# Mutating a minibinder against a Moraxellaceae thioesterase domain

The target is a thioesterase domain-containing protein from Moraxellaceae.

Target sequence: MNLQAQQITTLISQSVPLSDMQGFFVDSINLPEVCCVLPFKSSQIRHGNTISGPILMAMADAAMYALMLAVDEKNLASVTRDFQIHFLSRPAAQDLTAMAYLVKDSTKHALMRVEILSGKKLVAHATGSYAKLG

Starting binder sequence: MRIFRLTLRRRIGGEEVEYNIEVELDEEDKTARVRITTNRGSTVTFEGLPFEEVREVVQAAFDILDQ

The two are predicted to dock like this:
């Protein structure tokens, strides 16, 4: 893990309130893409031994924040303007990977997408637009 | 299919935020589509959401919208 990814992971861990997100980390930064991992924890499980929708949502949100920070640390103050997530299938009890991609970056806004994978399986797809405050 | 609409008001940081919540239930698939908009123009949308998770995901959506 490079130093930037480690620094961003630390910032996110201080900012994310969900305990079920413990262990989330930025695995790699290759702009316009960031890869994040959420190690599996049994507390993430809900129905049918599958990881719950709130975890997928939190992971997508955290991955978008990680991407914003990778672009510029001053983007920490950005706020969500639009967020959309499709829950495509219920993820098995295993680690999740989020692939965040910067679709458009401007002075005041950023548009991103996130694919969340369970192994090779796409389990959720999210898009979001963020307003930059700083 | 059933569609529910409601308006909810919450006080966040000394400001009142109005949420317009639209829930569309697909009873055949047992999934929901949820759209939440605020009086400030922010929007969160969920599609393919299992019925049993609607409440928890809506709560998580407020966390995103209340940033």
């Amino acid at each position: 893990m490079n130093l930037q990814a480690q620094q961003i992971t630390t910032l996110i861990s201080q900012s994310v309130p969900l305990s079920d997100m413990q262990g989330f980390f930025v695995d790699s930064i290759n702009l316009p893409e960031v890869c994040c991992v959420l190690p599996f924890k049994s507390s993430q499980i809900r129905h049918g031994n599958t990881i719950s929708g709130p975890i997928l949502m939190a992971m997508a949100d955290a991955a978008m924040y990680a991407l914003m920070l990778a672009v510029d640390e001053k983007n920490l103050a950005s706020v969500t303007r639009d967020f959309q997530i499709h829950f495509l299938s219920r993820p098995a009890a295993q680690d999740l990977t989020a692939m965040a991609y910067l679709v458009k970056d401007s002075t005041k806004h950023a548009l991103m997408r996130v694919e969340i994978l369970s192994g090779k399986k796409l389990v959720a797809h999210a898009t979001g637009s963020y307003a930059k405050l700083g | 299919m059933r569609i529910f609409r409601l308006t909810l008001r919450r006080r966040i940081g000394g400001e009142e935020v109005e949420y317009n919540i639209e829930v569309e239930l697909d009873e055949e698939d047992k999934t929901a589509r949820v759209r939440i908009t605020t009086n400030r123009g922010s929007t969160v949308t969920f599609e393919g959401l299992p019925f049993e998770e609607v409440r928890e995901v809506v709560q998580a959506a407020f966390d995103i919208l209340d940033q």

All structures and binding outcomes here are computed predictions, and none has been measured.

1. What happens when the binder takes Val44Trp and Gln67Ala together? Val44, on its fourth strand, rests against target Phe83, while its terminal Gln67 grazes target Asp61, Val79 and Thr80. The pair is expected to leave affinity about the same, so the starting design remains the incumbent. Trp44 reaches target Met57 and Thr80 as well as Phe83, but Ala67 has no steady partner and binder Ile64 loses target Asp61 and Phe83. The gains and losses may cancel.

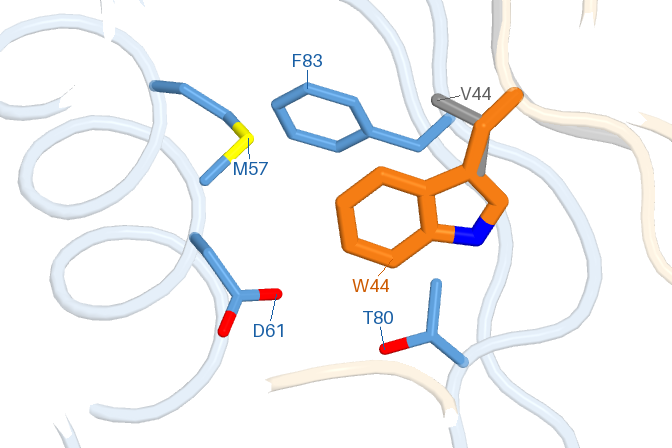
Val44Trp, with the old side chain in gray, the new one in orange, and target Met57, Asp61, Thr80 and Phe83 in blue. Dashes in these pictures mark polar contacts in a single prediction; the text counts only contacts that most of the models share.

2. How does Val44Phe fare alone, replacing the same valine beside target Phe83? Predicted affinity hardly moves, and the incumbent stays. The new ring touches target Thr80 and Phe83, while binder Ile64 again loses Phe83. Both aromatic replacements seem to take over surface that the binder's helix already covers.

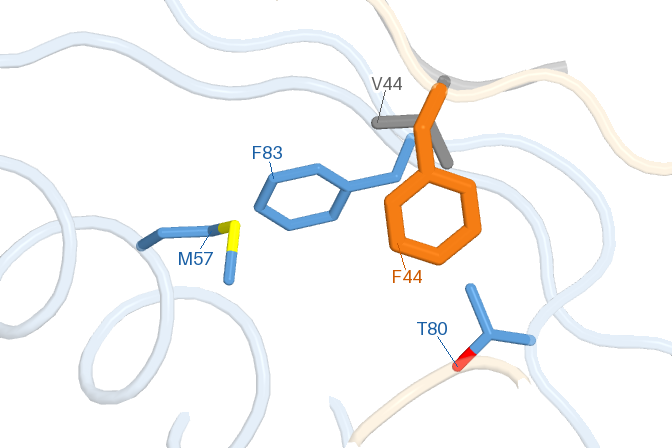
Val44Phe with target Met57, Thr80 and Phe83.

3. What does Gly48Asn do at a strand position that only brushes target Phe87? No real change in affinity is expected, and the glycine stays. Asn48 makes just glancing contact with target His86 and Phe87, so its amide probably finds too little to hold.

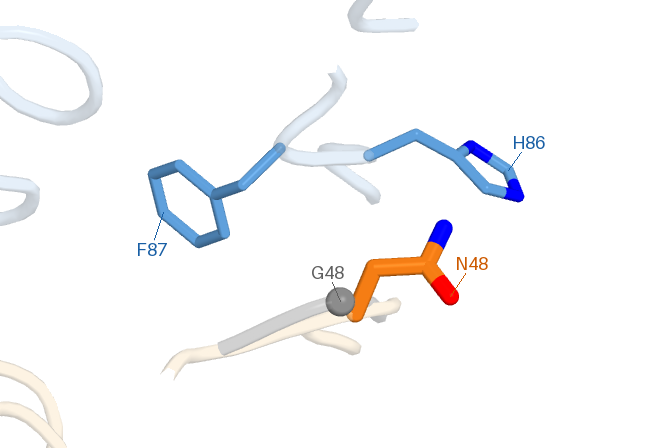
Gly48Asn beside target His86 and Phe87.

4. What comes of pairing Thr43Val with Glu56Asp? Binder Thr43 makes backbone hydrogen bonds to target Arg81 and Phe83, and Glu56, on the binder's helix, forms a salt bridge with target Arg46. Affinity is expected to hold roughly steady, and neither mutation is kept. Val43 retains the backbone bonds, and Asp56 retains the bridge while touching target Pro54. These conservative swaps appear to preserve what each position contributes.

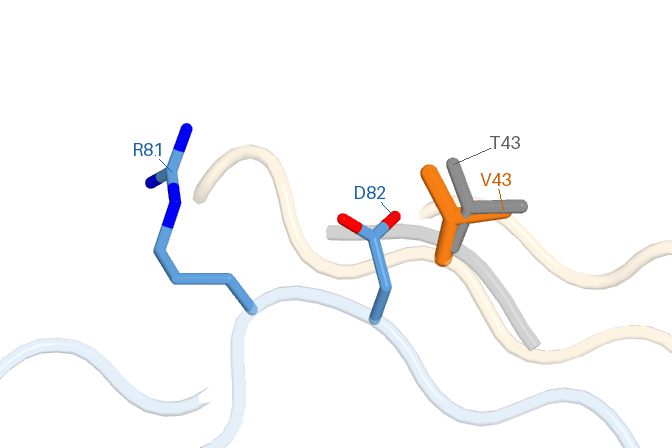
Thr43Val near target Arg81 and Asp82.

5. How does the helix respond to Ala61Leu, where the alanine lightly touches target Met57? This mutation is expected to reduce affinity and is dropped. The complex cannot be modelled reliably, so there are no new contacts to inspect. Leucine may be too bulky for the space between the helix and the target.

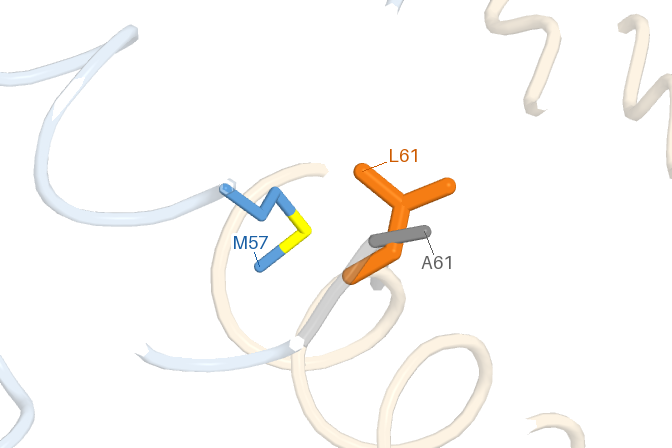
Ala61Leu next to target Met57.

6. What is the effect of Glu53Thr? This helix glutamate lies against target Ser52 and hydrogen bonds to the backbone of target Gly53. Reduced affinity is expected, and the incumbent stands. No dependable binding arrangement emerges, but a short, neutral threonine plausibly cannot reach the backbone as the glutamate's carboxylate does.

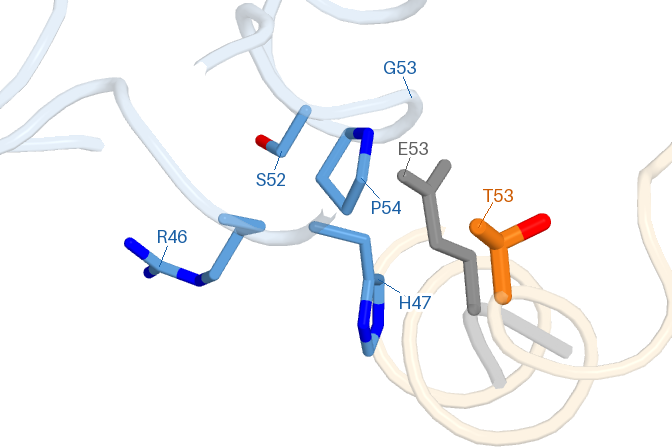
Glu53Thr with target Arg46, His47, Ser52, Gly53 and Pro54.

7. What if Thr43His and Glu53Ser arrive together? The threonine pairs with the backbone of target Arg81 and Phe83, and the glutamate meets target Ser52 and Gly53. The combination is expected to reduce affinity and is set aside. The binder's placement is uncertain, and neither mutation can be singled out, though shortening residue 53 echoes the previous trial.

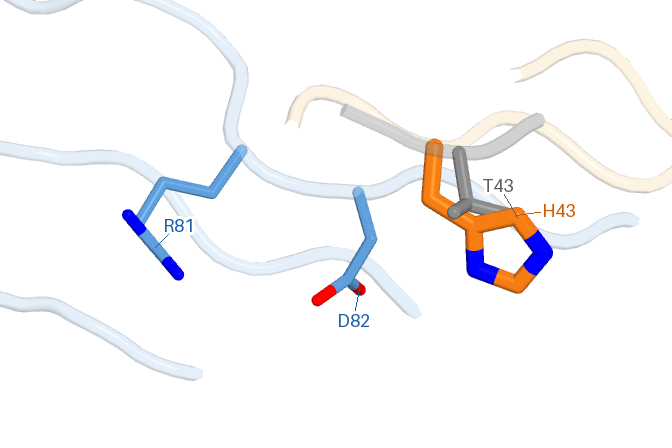
Thr43His beside target Arg81 and Asp82.

8. How do Phe46Tyr and Ala61Leu behave as a pair? Phe46 projects from the binder's strand onto target Met57, Ile85 and Phe87, and binder Ala61 skims the same methionine. A large reduction in affinity is expected, so both are discarded. There is no trustworthy model of this complex. The loss exceeds that from Ala61Leu alone, which suggests that a tyrosine hydroxyl is an added burden in this greasy patch.

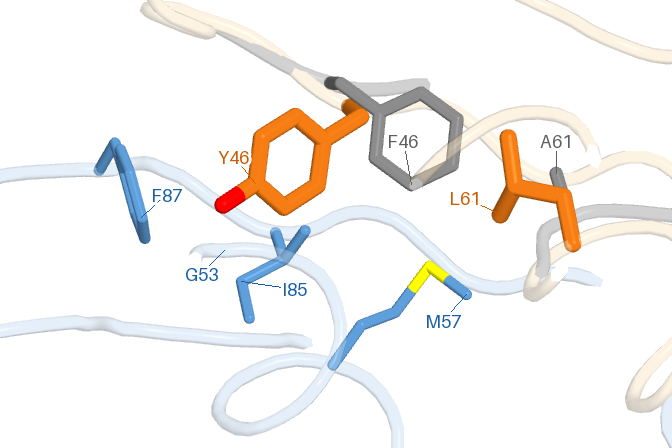
Phe46Tyr and Ala61Leu with target Gly53, Met57, Ile85 and Phe87.

9. What does Glu47Asp change? The strand glutamate pairs with the backbone of target Ile85 and Phe87, and both touches and hydrogen bonds to target His86. The mutation is expected to enhance affinity greatly, and this design becomes the incumbent. Asp47 keeps the same interactions, while binder Glu53 gains contact with target His47 and binder Val57 with target Met57. A shorter side chain may hold its carboxylate by His86 at less cost in flexibility, but the contacts do not explain so large a gain.

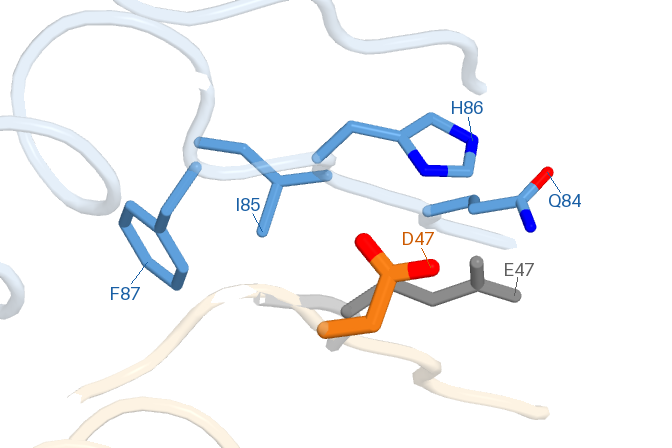
Glu47Asp alongside target Gln84, Ile85, His86 and Phe87.

10. Does Ser42Ala matter, given that this strand serine only grazes target Thr80 and Arg81? Enhanced affinity is expected, and Ala42 joins Asp47 in the incumbent. The alanine touches those residues just as lightly, though binder Ala61 now settles against target Met57. Removing a hydroxyl with no clear target partner might help, but the local contacts offer no firm explanation.

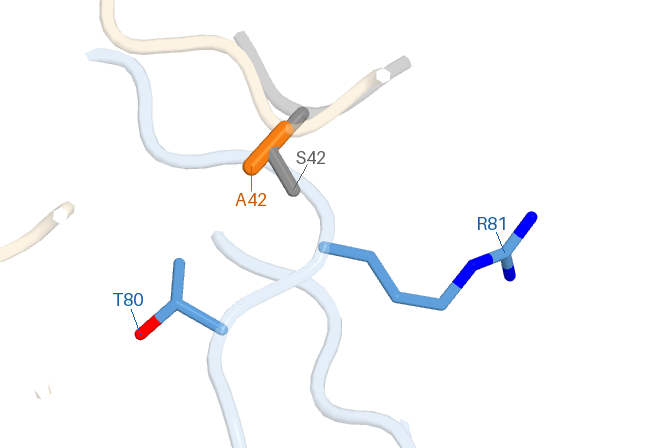
Ser42Ala near target Thr80 and Arg81.

11. What follows from Gln67Arg at the binder's end, where the incumbent's glutamine hydrogen bonds to target Asp61? It is expected to enhance affinity and is carried forward. Arg67 forms a salt bridge with that aspartate and leans on target Tyr65. A long, positive side chain suits an acid beside an aromatic ring, apparently enough to outweigh the loss of the bridge from binder Glu56 to target Arg46.

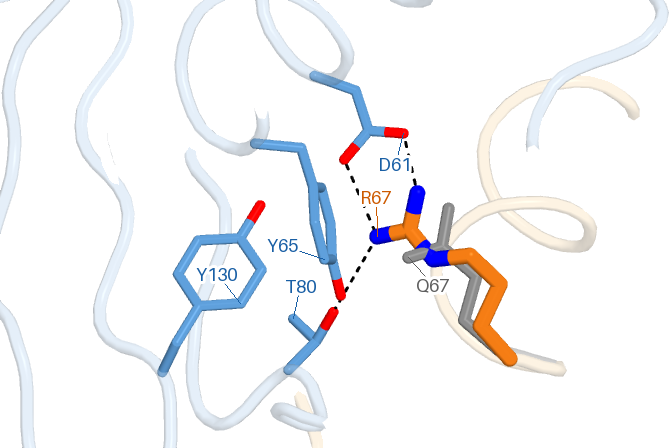
Gln67Arg with target Asp61, Tyr65, Thr80 and Tyr130.

12. Where do Thr45Leu and Ile64Met lead? Binder Thr45 pairs with the backbone of target Phe83 and Ile85 and touches Gln84, while Ile64, on the binder's helix, nestles among target Met57, Asp61, Thr80 and Phe83. Together they are expected to reduce affinity sharply, and neither is kept. Leu45 preserves the strand contacts, but Met64 loses Thr80, and binder Glu53 gives up a salt bridge to target Arg90. Both mutations remove beta-branched side chains, which may loosen the fit, although their effects cannot be separated.

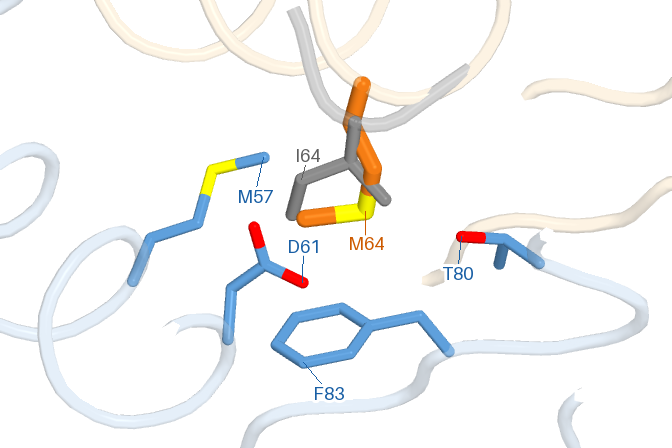
Ile64Met among target Met57, Asp61, Thr80 and Phe83.

13. What about Thr43Glu with Thr45Ile? These threonines bond along the backbone of target Arg81, Phe83 and Ile85, and the second also touches target Gln84. Predicted affinity is much reduced, leaving the incumbent in place. The backbone bonds survive, but Glu43 brings a negative charge close to target Asp82. Repulsion is one likely cause. Another candidate, shared with the previous trial, is a hydrophobic residue 45 facing the polar Gln84.

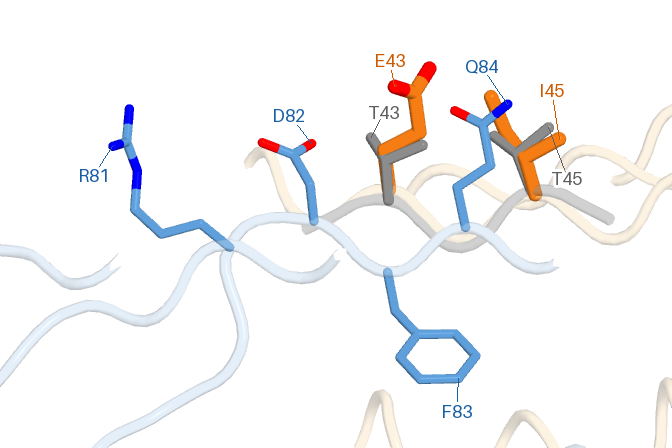
Thr43Glu and Thr45Ile with target Arg81, Asp82, Phe83 and Gln84.

14. How does Ala60Met play out at a helix position resting on target Pro54 and Met57? Affinity is expected to be essentially unchanged, so the incumbent keeps its alanine. Met60 extends to target Ala58 as well, but binder Phe46 loses target Met57, and binder Val57 loses target Gly53 and Phe87. The longer side chain seems to gain contact at its neighbours' expense.

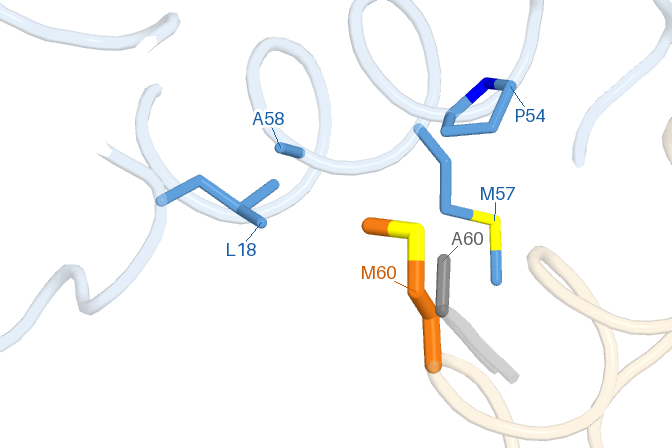
Ala60Met with target Leu18, Pro54, Met57 and Ala58.

15. What does Arg67Val do at the terminus, where the arginine pairs with target Asp61 and lies against Tyr65? A steep reduction in affinity is expected, and the arginine stays. Val67 loses both interactions and merely brushes target Val79. As in trial 11, charge and reach appear to be what this site rewards.

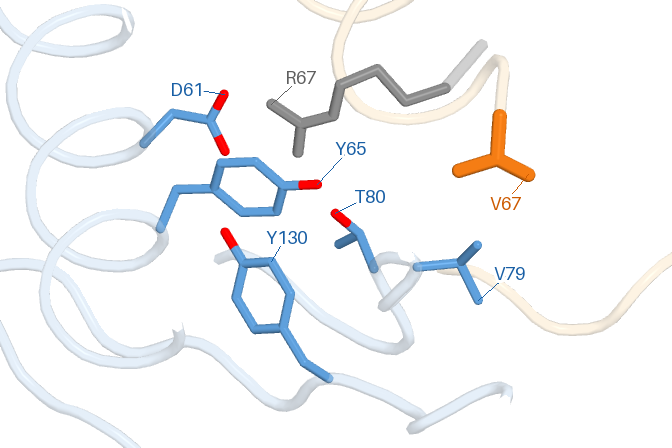
Arg67Val with target Asp61, Tyr65, Val79, Thr80 and Tyr130.

16. How does Glu53Asp compare with the incumbent, whose glutamate touches target His47 and forms a salt bridge with target Arg90? It is expected to reduce affinity substantially and is not adopted. Asp53 keeps the bridge, bonds to the backbone of target Gly53 and touches Pro54. However, binder Val57 loses target Met57 and Phe87, and binder Ala60 loses target Pro54. The helix may shift to accommodate the shorter acid, consistent with the results for threonine and serine here.

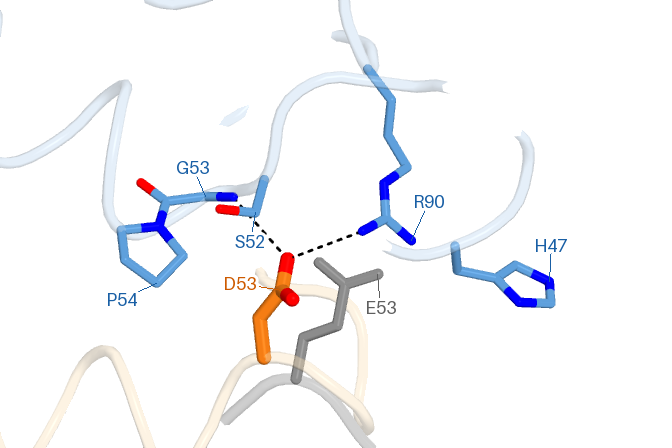
Glu53Asp with target His47, Ser52, Gly53, Pro54 and Arg90.

17. What results from Asp47Pro? The aspartate engages target His86, and its backbone bonds to target Ile85 and Phe87. This mutation is expected to reduce affinity severely, so Asp47 remains. No reliable complex is predicted. Proline lacks both the carboxylate and a backbone amide hydrogen, so it probably disrupts the strand pairing along with the bond to the histidine.

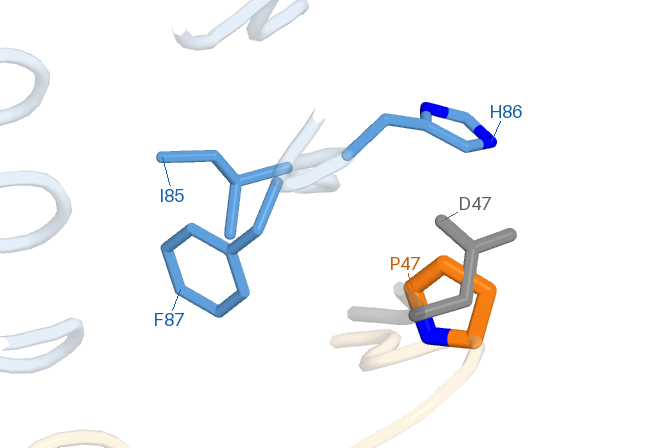
Asp47Pro beside target Ile85, His86 and Phe87.

18. What happens when Val57Gly accompanies Ala60Met on the helix? The valine touches target Gly53, Pro54, Met57 and Phe87, and the alanine touches target Pro54 and Met57. The pair is expected to enhance affinity, and both enter the incumbent. Gly57 makes little contact, Met60 covers target Pro54, Met57 and Ala58, and binder Leu49 now reaches target Gly53, although binder Asp47 loses its hydrogen bond to target His86. Ala60Met alone changes little in trial 14, so the glycine matters, perhaps by making room for the methionine to settle. Glycine alone is untested.

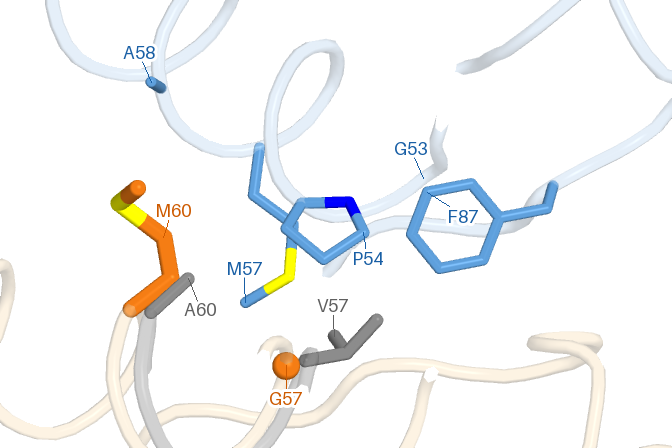
Val57Gly and Ala60Met with target Gly53, Pro54, Met57, Ala58 and Phe87.

19. What does Ile64Arg bring? The helix isoleucine sits against target Met57, Asp61 and Phe83, with a backbone hydrogen bond to target Thr80. Greatly reduced affinity is expected, and the incumbent holds. Arg64 still touches Met57 and gains a salt bridge to Asp61, but loses Phe83 and Thr80, while binder Arg67 loses a hydrogen bond to target Tyr130. The two arginines may compete for one aspartate, and the added charge is probably a poor trade for hydrophobic packing.

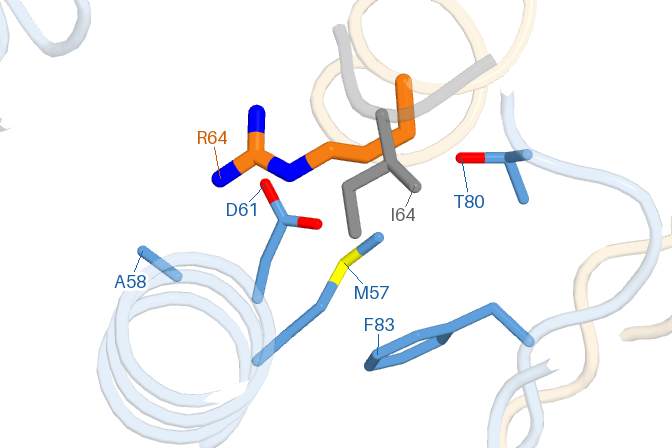
Ile64Arg with target Met57, Ala58, Asp61, Thr80 and Phe83.

The best design overall comes from trial 18 and carries Ser42Ala, Glu47Asp, Val57Gly, Ala60Met and Gln67Arg. Its interface is modelled with confidence, and together these mutations are expected to enhance affinity greatly over the start.

Final binder sequence: MRIFRLTLRRRIGGEEVEYNIEVELDEEDKTARVRITTNRGATVTFDGLPFEEVREGVQMAFDILDR

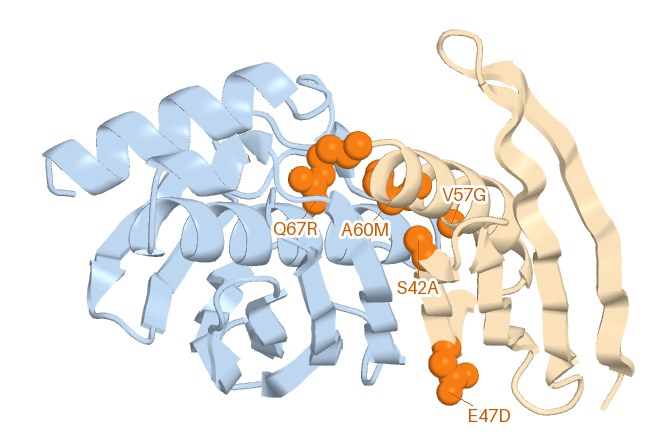
The whole final complex, with the target in pale blue, the binder in pale orange and side chains that differ from the start as orange spheres.

The predictions favor a binder whose strand pairs with the target's, using the backbone at positions 43, 45 and 47 to bond with target Arg81, Phe83, Ile85 and Phe87. Aspartate suits binder position 47 beside target His86, threonine serves at 43 and 45, and alanine is preferred to serine at 42. Binder Val44, Phe46, Leu49 and Ile64 cover the hydrophobic surface around target Met57, Phe83 and Phe87, joined by Met60 when paired with Gly57.

Around that core, the models favor long charged side chains: binder Glu53 by target Ser52 and Gly53, and binder Arg67 at target Asp61. Either acid at binder position 56 can pair with target Arg46.

On the binder, the predictions argue against proline at 47, shorter residues at 53, leucine at 61, arginine at 64 and valine at 67, and they show no benefit from aromatic bulk at 44. With less certainty, because these come only in pairs, they also disfavor glutamate or histidine at 43, larger hydrophobic residues at 45, tyrosine at 46 and methionine at 64.